# Mutating a minibinder against a Bacteroidota NAD-binding protein

Target, an NAD-binding protein from Bacteroidota: MKYLIIGLGNFGKTLAEELIDKGHEVIGVDNNEHIVDNIKDRISLAYILDATERSSLKALPLDEIDCAIVAIGQSMDSSLRTVAALKELSVKRIYARALDETHQSILGAMNIEKIFIPECYAARIFAEKFSSDIKRR

Starting minibinder, 76 residues: MSEKLLKKAAEYAKKYGFDIEIQPRKDKKGKKKIYATFVNNSNSDDDDGGPNFKKMYKDFDSADEVLDFMERLFAR

Computed backbone of the complex, before any changes:
């Protein structure tokens, strides 16, 4: 499958690398050149652009992607603007990271199918692992 | 490096205000790849016809793939 990942901070970068390791194609996007430079040699296609601008998103091969993942982790405003622009461009499958429960509620009102809070998900997994390790002893 | 590729890259760079750097690379197994960097140096507010990103990187398996990509990128 071909994934578009917008936001290449720690979560987005790791997600991109894991998807590539599973044999998927990844298009990476961030507005920060330094962030993109850190991953450019691991991704076959990477862009530096402002994803909150519809005109910038038009430069992406949106008709070739199977899924867009908005992984912006530092700004609810940037996340919401990016999701809105992707919807205006008729991207059919949009998954979005939420920073907190309020952000998740707003994305839900925008009819985003899949919304996730990575920190909550990871904490639940770690709690399961810690409990298992203690029981084994 | 293909003379046709370098000529076409120069034409797109001039027409749209881009810098296009194309360099050969080898992957971990020694297979030949081409790595391209596209930098948008246009000052324009950019409904004029060029793609609206600041910079992009892409790897390719051949000169023909680069040519095909540039045609699509700049044709919109």
């Amino acid at each position: 499958m071909k994934y578009l990942i917008i936001g290449l901070g720690n979560f987005g970068k790791t997600l991109a690398e894991e998807l590539i390791d599973k044999g998927h194609e990844v298009i990476g996007v961030d507005n920060n050149e330094h962030i993109v430079d850190n991953i450019k040699d691991r991704i076959s296609l990477a862009y530096i652009l402002d994803a909150t601008e519809r005109s910038s998103l038009k430069a992406l091969p949106l008709d070739e992607i199977d899924c867009a993942i908005v992984a912006i982790g530092q700004s609810m405003d940037s996340s919401l603007r990016t999701v809105a622009a992707l919807k205006e461009l008729s991207v059919k499958r949009i998954y979005a990271r939420a920073l907190d429960e309020t952000h998740q509620s707003i994305l839900g009102a925008m009819n985003i199918e899949k919304i996730f809070i990575p920190e909550c998900y990871a904490a639940r997994i770690f709690a399961e692992k810690f409990s298992s390790d203690i029981k084994r002893r | 490096m293909s003379e046709k590729l370098l000529k076409k890259a120069a034409e797109y760079a001039k027409k749209y205000g881009f810098d296009i750097e194309i360099q050969p690379r080898k992957d971990k197994k020694g297979k030949k790849k081409i790595y391209a960097t596209f930098v948008n140096n246009s000052n324009s507010d950019d409904d004029d016809g060029g793609p609206n990103f600041k910079k992009m990187y892409k790897d390719f398996d051949s000169a023909d793939e680069v040519l095909d990509f540039m045609e699509r990128l700049f044709a919109r």

The site centred on a target strand, L45 to I48, with nonpolar side chains at L45, Y47 and I48. The binder's third strand, which included residues 54 to 59, paired with it through backbone hydrogen bonds. On one side lay a target helix carrying E33, V36, D37, K40 and D41, and on the other lay target residues S55 to E64.

Every structure and binding outcome here was computed, and nothing was measured. Each variant was made from, and compared with, the best design so far, called the parent sequence.

## 1. R25→K + F53→K + M56→F + Y57→K

Binder R25 formed a salt bridge with target D41, F53 lay against target Y47 and L49, and M56 also touched Y47. Binder Y57 rested on target V36 and K40, hydrogen-bonded to D37 and paired its backbone with A46.

The mutations were predicted to diminish binding sharply, and no reliable complex emerged. Replacing aromatic rings with lysines may have put charge where nonpolar packing was needed, though no mutation was tested alone.

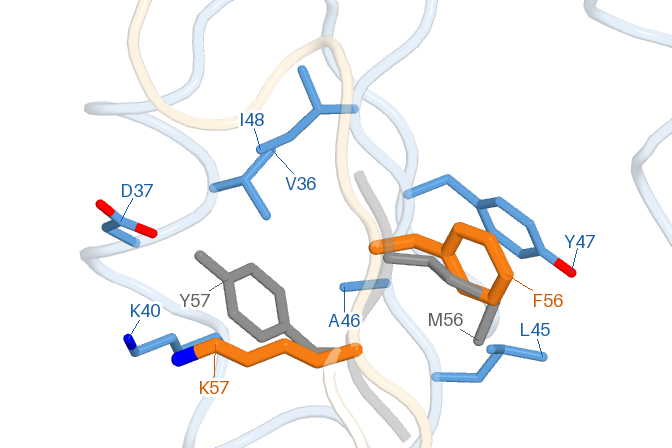
Y57→K and M56→F are drawn in the parent's pose near target V36, D37, K40 and Y47, with old side chains gray, new ones orange and target residues blue. Throughout, dashed lines are the polar contacts of just the one model drawn; only those that persist from model to model count as bonds in the text.

## 2. Y35→N + F53→L + Y57→L + D59→A

Binder Y35, on the second strand, grazed target K40 and D41, while D59 touched target S44 and paired with its backbone. F53 and Y57 supplied the aromatic contacts just described.

This variant ranked far worse, with its placement on the target uncertain. Leucine kept position 57 nonpolar but lacked tyrosine's reach and hydroxyl, one possible cause among several.

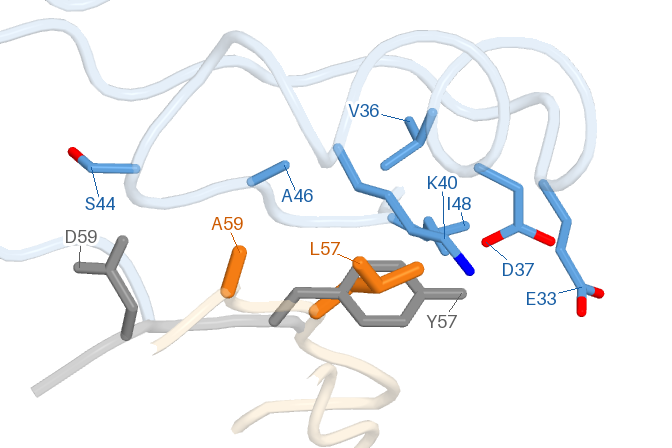
Y57→L and D59→A are shown with target V36, D37, K40 and S44.

## 3. K54→L + K55→R + M56→R + Y57→Q

These consecutive binder residues lay along the pairing strand. K54 and K55 packed against target I48 and bonded to its backbone, and K55 also formed a salt bridge with target E33. M56 met target Y47, and Y57 met the target helix.

The predicted effect was strongly negative, leaving no dependable binding geometry. Polar replacements at 56 and 57 plausibly suited the nonpolar surfaces there poorly.

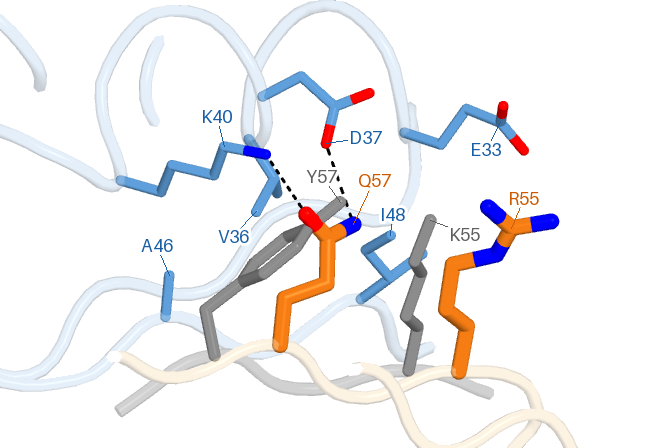
Y57→Q and K55→R are shown with target E33, V36, D37 and I48.

## 4. N52→Q + K55→Y

Binder N52, in the loop before the pairing strand, hydrogen-bonded to target S55 and S56. K55 contacted target E33 and I48.

The variant scored about level with the parent sequence and was not kept. Q52 still touched both serines but retained only its backbone hydrogen bond, while Y55 held target I48 and lost the salt bridge. Binder Y57 traded its bond to target D37 for one to the I43 backbone, and packed against I43 and S44. The lost polar contacts were apparently dispensable or compensated.

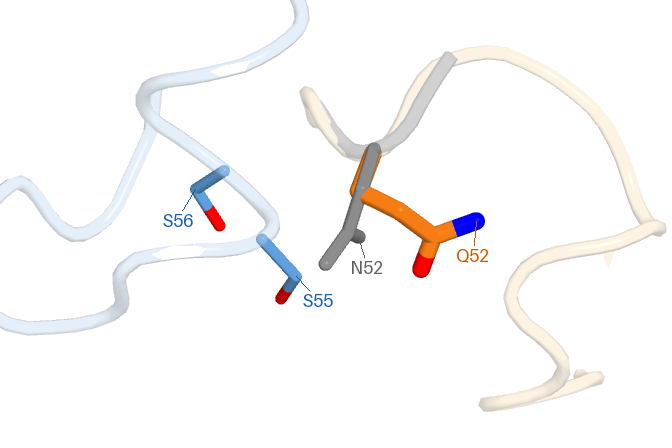
N52→Q is shown with target S55 and S56.

## 5. R25→V + K55→E + M56→T + K58→R

Binder R25 and K55 formed salt bridges with target D41 and E33, respectively. M56 lay against target Y47, and K58 against target L45.

Affinity was expected to fall steeply, and the binder could not be placed with confidence. Removing both salt bridges while bringing an acid near target E33 offered a possible explanation, as did the shorter side chain at 56.

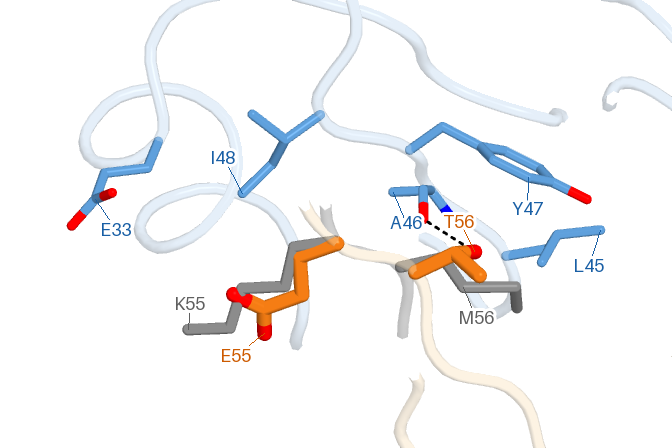
K55→E and M56→T are shown with target E33, Y47 and I48.

## 6. N52→S + K58→N

Binder N52 bonded to target S55 and S56, and the long side chain of binder K58 leaned on target L45.

The pair scored far below the parent sequence and yielded no trustworthy complex. Serine may have been too short to serve the target serines, and asparagine is a poor strand former, but the cause remained unresolved.

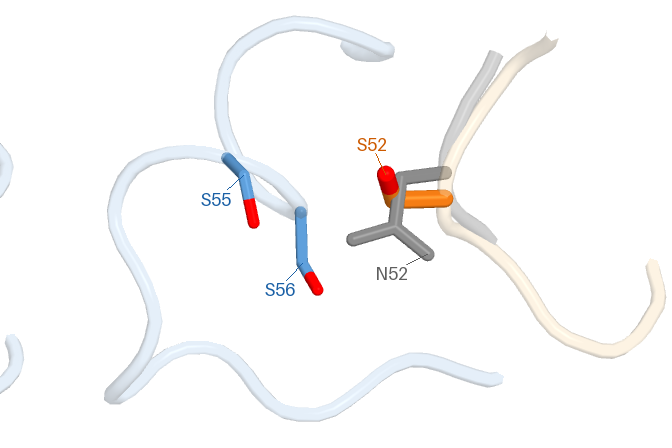
N52→S is shown with target S55 and S56.

## 7. M56→L

Binder M56, midway along the pairing strand, packed against the ring of target Y47.

This single mutation was predicted to boost binding, and the variant became the parent sequence. L56 touched the same tyrosine, so no new contact explained the gain. Leucine is branched and less flexible than methionine, and may have fitted the ring with less loss of freedom.

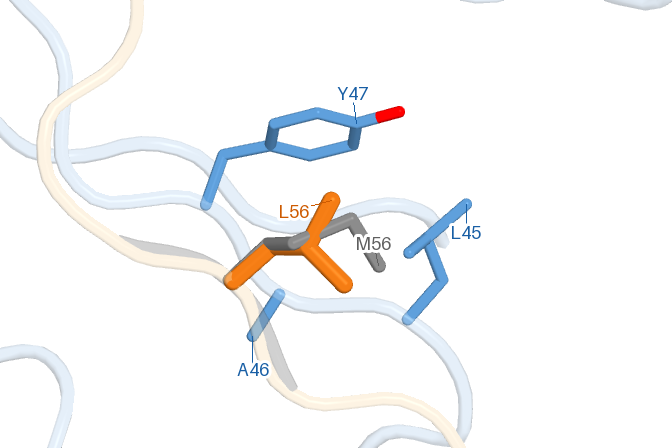
M56→L is shown with target L45, A46 and Y47.

## 8. D46→E + D59→Q

Binder D46 sat in a loop with no stable target contact. D59 touched target S44 and paired with its backbone.

The variant ranked worse and was set aside. E46 remained out of contact, while Q59 kept the S44 interactions and added a hydrogen bond to the backbone of target D41. These contacts did not account for the decline.

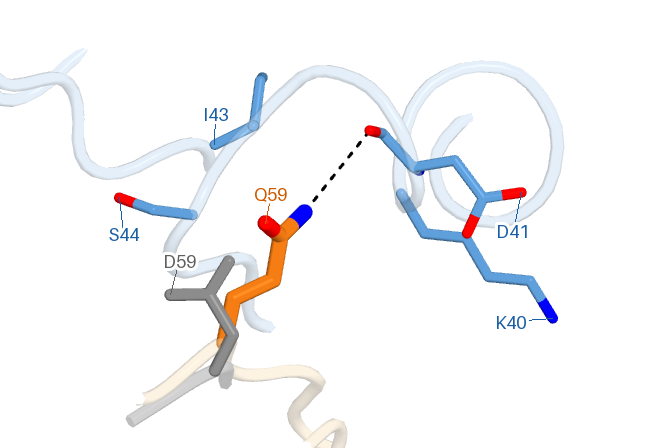
D59→Q is shown with target K40, D41, I43 and S44.

## 9. Y35→F + F53→I + D59→Q + L73→F

Binder Y35 brushed target K40 and D41, F53 covered target Y47 and L49, and D59 paired with target S44. L73, in the binder's second helix, lay just within reach of target Y47 and A59.

Together the mutations were expected to enhance affinity, and all four were carried forward. F35 packed against target K40, I53 kept both nonpolar partners, Q59 bonded to the target D41 backbone, and F73 remained peripheral. Binder N52 lost its packing against target S56. Better nonpolar fit may have helped, but Q59 had also appeared in a lower-ranked variant, and no mutation could take sole credit.

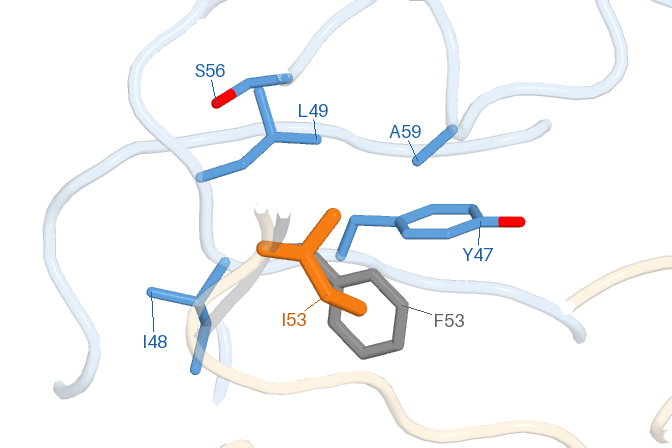
F53→I is shown with target Y47, L49, S56 and A59.

## 10. K55→F + R76→K

Binder K55 contacted target E33 and I48. The binder's last residue, R76, lay across target A59, L60 and P61 and formed a salt bridge with target D63.

A large loss of binding was predicted, with no convincing docked arrangement. Because an aromatic residue at 55 had been tolerated in variant 4, suspicion fell partly on K76, which kept the charge but lacked arginine's broad guanidinium group. The mutations were not separated.

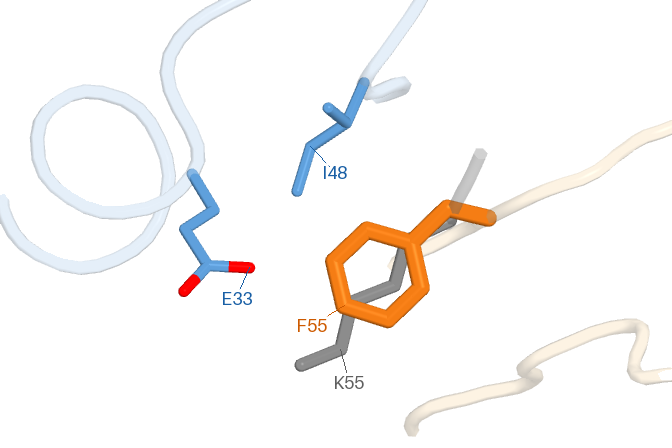
K55→F is shown with target E33 and I48.

## 11. N41→L + G50→K + I53→L + L56→A

Binder loop residues N41 and G50 made no lasting target contact. I53 packed against target Y47 and L49, and L56 against Y47.

The predicted effect was negative. L41 and K50 stayed out of contact, and L53 and A56 kept the same partners. Binder N52 regained packing on target S56, and R76 added a salt bridge with target E64. Alanine probably covered less of the tyrosine, although losing glycine could also have strained the loop.

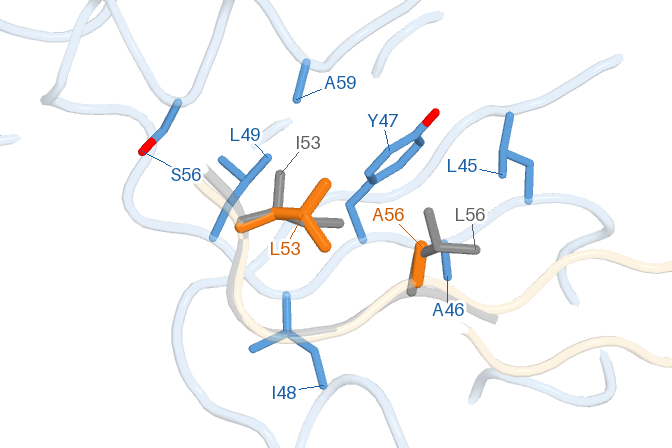
I53→L and L56→A are shown with target L45, Y47 and L49.

## 12. K55→Q + R76→I

Binder K55 and R76 formed salt bridges with target E33 and D63, respectively. K55 also held target I48, and R76 spanned target A59 to P61.

This variant scored below the parent sequence. Q55 preserved the I48 contacts, but I76 touched only target A59, and both salt bridges disappeared. Since the bridge from 55 had been lost without a net cost in variant 4, the arginine seemed the likelier loss.

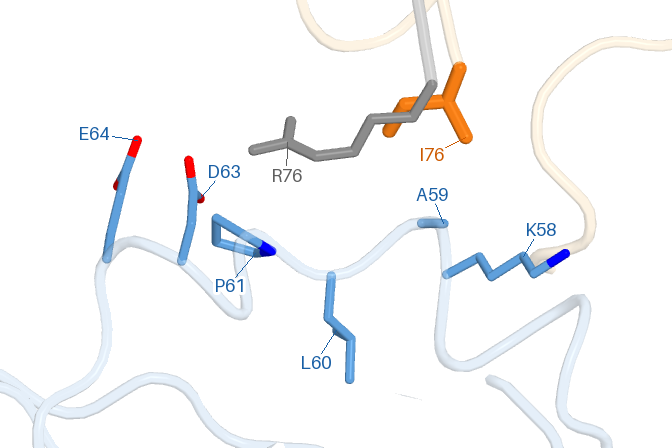
R76→I is shown with target A59, L60, P61, D63 and E64.

## 13. K28→V + K58→G

Binder K28 lay in a loop without a persistent target contact, while binder K58 packed against target L45.

The variant ranked better and became the parent sequence. V28 packed against target D41, and G58 only skimmed target S44 and L45. Binder L56 now reached target L45, Q59 also bonded to the target K40 backbone, and R76 bridged to target E64, although F35 lost its packing on K40. Removing the lysine at 58 may have let the strand settle closer, but V28 could equally have contributed.

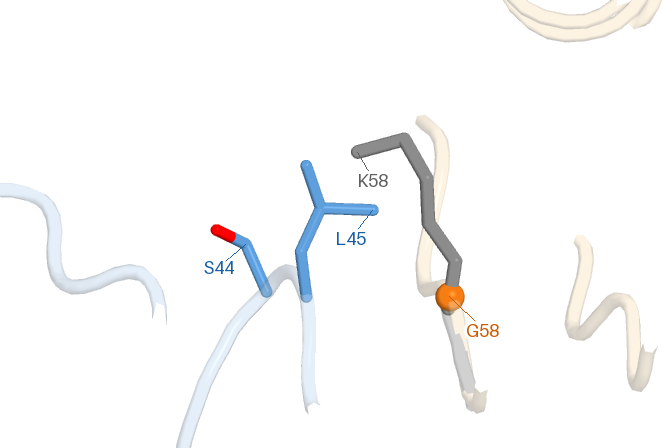
K58→G is shown with target S44 and L45.

## 14. R72→N

Binder R72, in the second helix, formed a salt bridge with target E64.

Predicted binding was essentially unchanged, and the parent sequence was retained. N72 made no stable target contact, and binder R76 also lost its bridge to E64. Pairing with this acid seemed to add little, perhaps because water competes well for such charges.

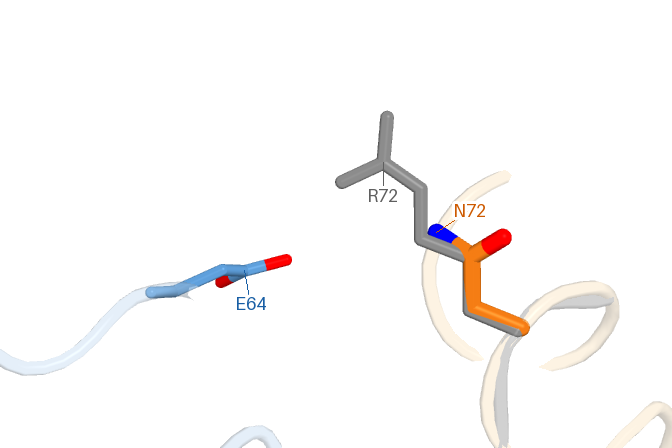
R72→N is shown with target E64.

## 15. K54→F

In this parent sequence, binder K54 formed a salt bridge with target E33, besides packing against target I48 and bonding to its backbone.

The variant ranked about the same and was not adopted. F54 kept the I48 contacts and exchanged the salt bridge for packing against target L49. Either the changes balanced, or the backbone mattered more here than the side chain.

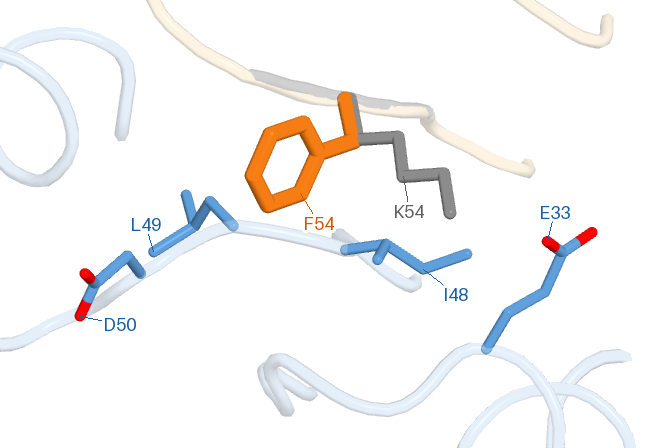
K54→F is shown with target E33, I48, L49 and D50.

## 16. I53→M + F73→P

Binder I53 packed against target Y47 and L49, while F73 lightly touched target Y47 and A59 from the second helix.

These mutations were expected to reduce affinity. M53 kept its partners, but P73 lost contact. Binder F69 came away from target L45, and R76 from target A59 and L60. Binder P51, N52 and L56 gained packing on target A59, S56 and A46, respectively. Proline, which cannot donate a backbone hydrogen bond, probably distorted the helix, though M53 was not tested separately.

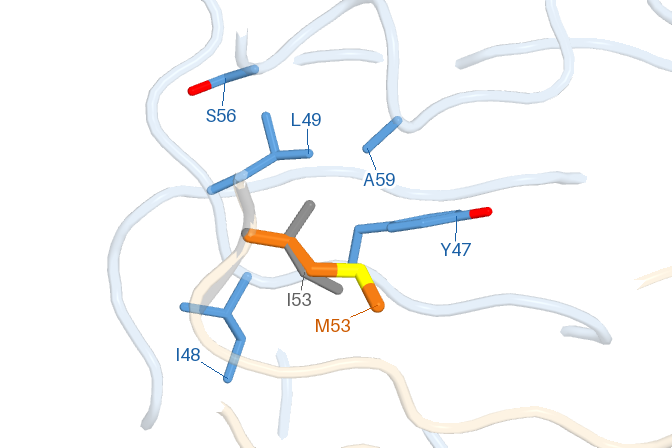
I53→M is shown with target Y47, L49, S56 and A59.

## 17. P51→V + Q59→N

Binder P51 made a glancing contact with target A59. Binder Q59 hydrogen-bonded to the backbones of target K40 and D41 and paired with S44.

The variant scored below the parent sequence. V51 remained marginal, and N59 kept the S44 pairing but bonded to the backbones of target K40 and I43. Binder F35 regained target K40, whereas V28 lost target D41 and L56 lost target L45. The shorter amide may have shifted the strand, or the loop may have loosened without proline.

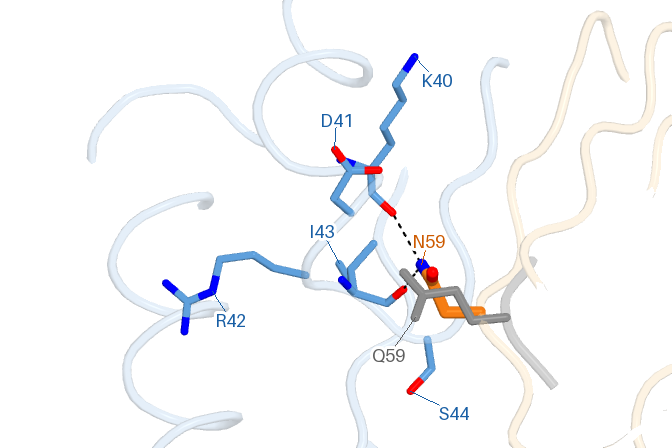
Q59→N is shown with target K40, D41, I43 and S44.

## 18. K54→E

Binder K54 paired its positive charge with target E33 and held target I48 through packing and backbone bonding.

The predicted effect was neutral, so lysine stayed. E54 preserved the I48 contacts while placing a like charge near E33. Together with variant 15, this suggested that position 54 contributed mainly through strand pairing.

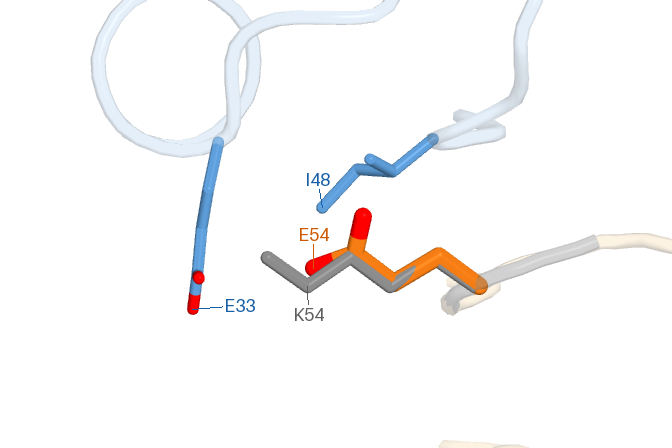
K54→E is shown with target E33 and I48.

## 19. L56→A + Q59→F

Binder L56 packed against target L45 and Y47. Q59 bonded to the backbones of target K40, D41 and S44.

The pair was predicted to diminish binding. A56 retained only target Y47, and F59 kept the S44 pairing but replaced its other hydrogen bonds with packing on D41. Binder I53 lost target Y47, while F73 packed against it and R76 reached target K58. Reduced nonpolar coverage and lost hydrogen bonds were both plausible causes.

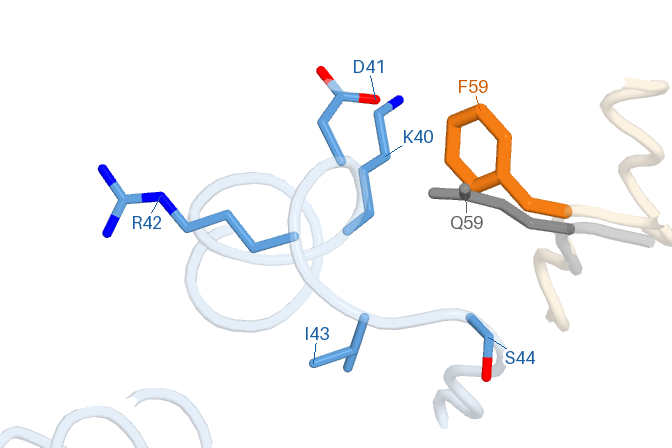
L56→A + Q59→F is represented by a close-up of Q59→F with target K40, D41, I43 and S44.

## The final design

Variant 13 was the best overall and ranked far better than the start, with a confidently predicted interface. It carried K28→V + Y35→F + F53→I + M56→L + K58→G + D59→Q + L73→F.

Final sequence: MSEKLLKKAAEYAKKYGFDIEIQPRKDVKGKKKIFATFVNNSNSDDDDGGPNIKKLYGQFDSADEVLDFMERFFAR

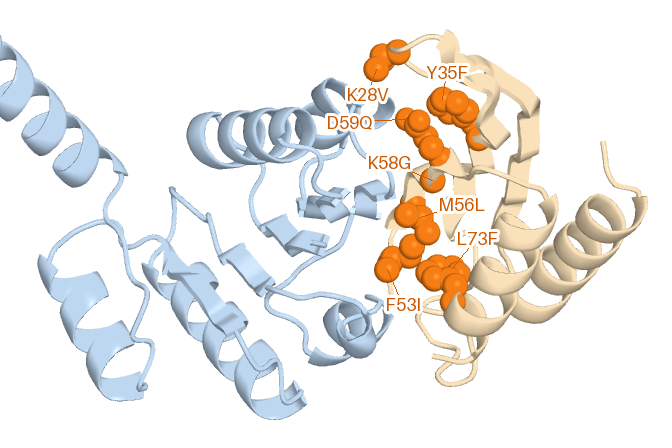
The whole final complex is shown with the target pale blue, the binder pale orange and side chains that differ from the start as orange spheres.

## What the predictions favored

The predictions favored a binder strand paired with target S44, A46 and I48, with nonpolar side chains covering target L45, Y47 and L49. Leucine at binder position 56 was the only improvement isolated by a single mutation, and I53, F60 and F69 completed this patch. Binder Y57 packed against target V36 and K40 and bonded to D37. Every variant replacing it ranked far worse, though always with other mutations present.

Around this core, the best design used binder N52 to bond to target S55 and S56, Q59 to reach the backbone at target K40 and D41, and R76 to span target A59 to P61 and pair with D63. Glycine at binder 58 and valine at 28 were favored as a pair. Salt bridges from binder 54 and 72 appeared optional.

The changes to avoid, inferred from combined mutations, were replacing binder Y57 or R76, putting small or polar residues at 56, and introducing proline into the second helix.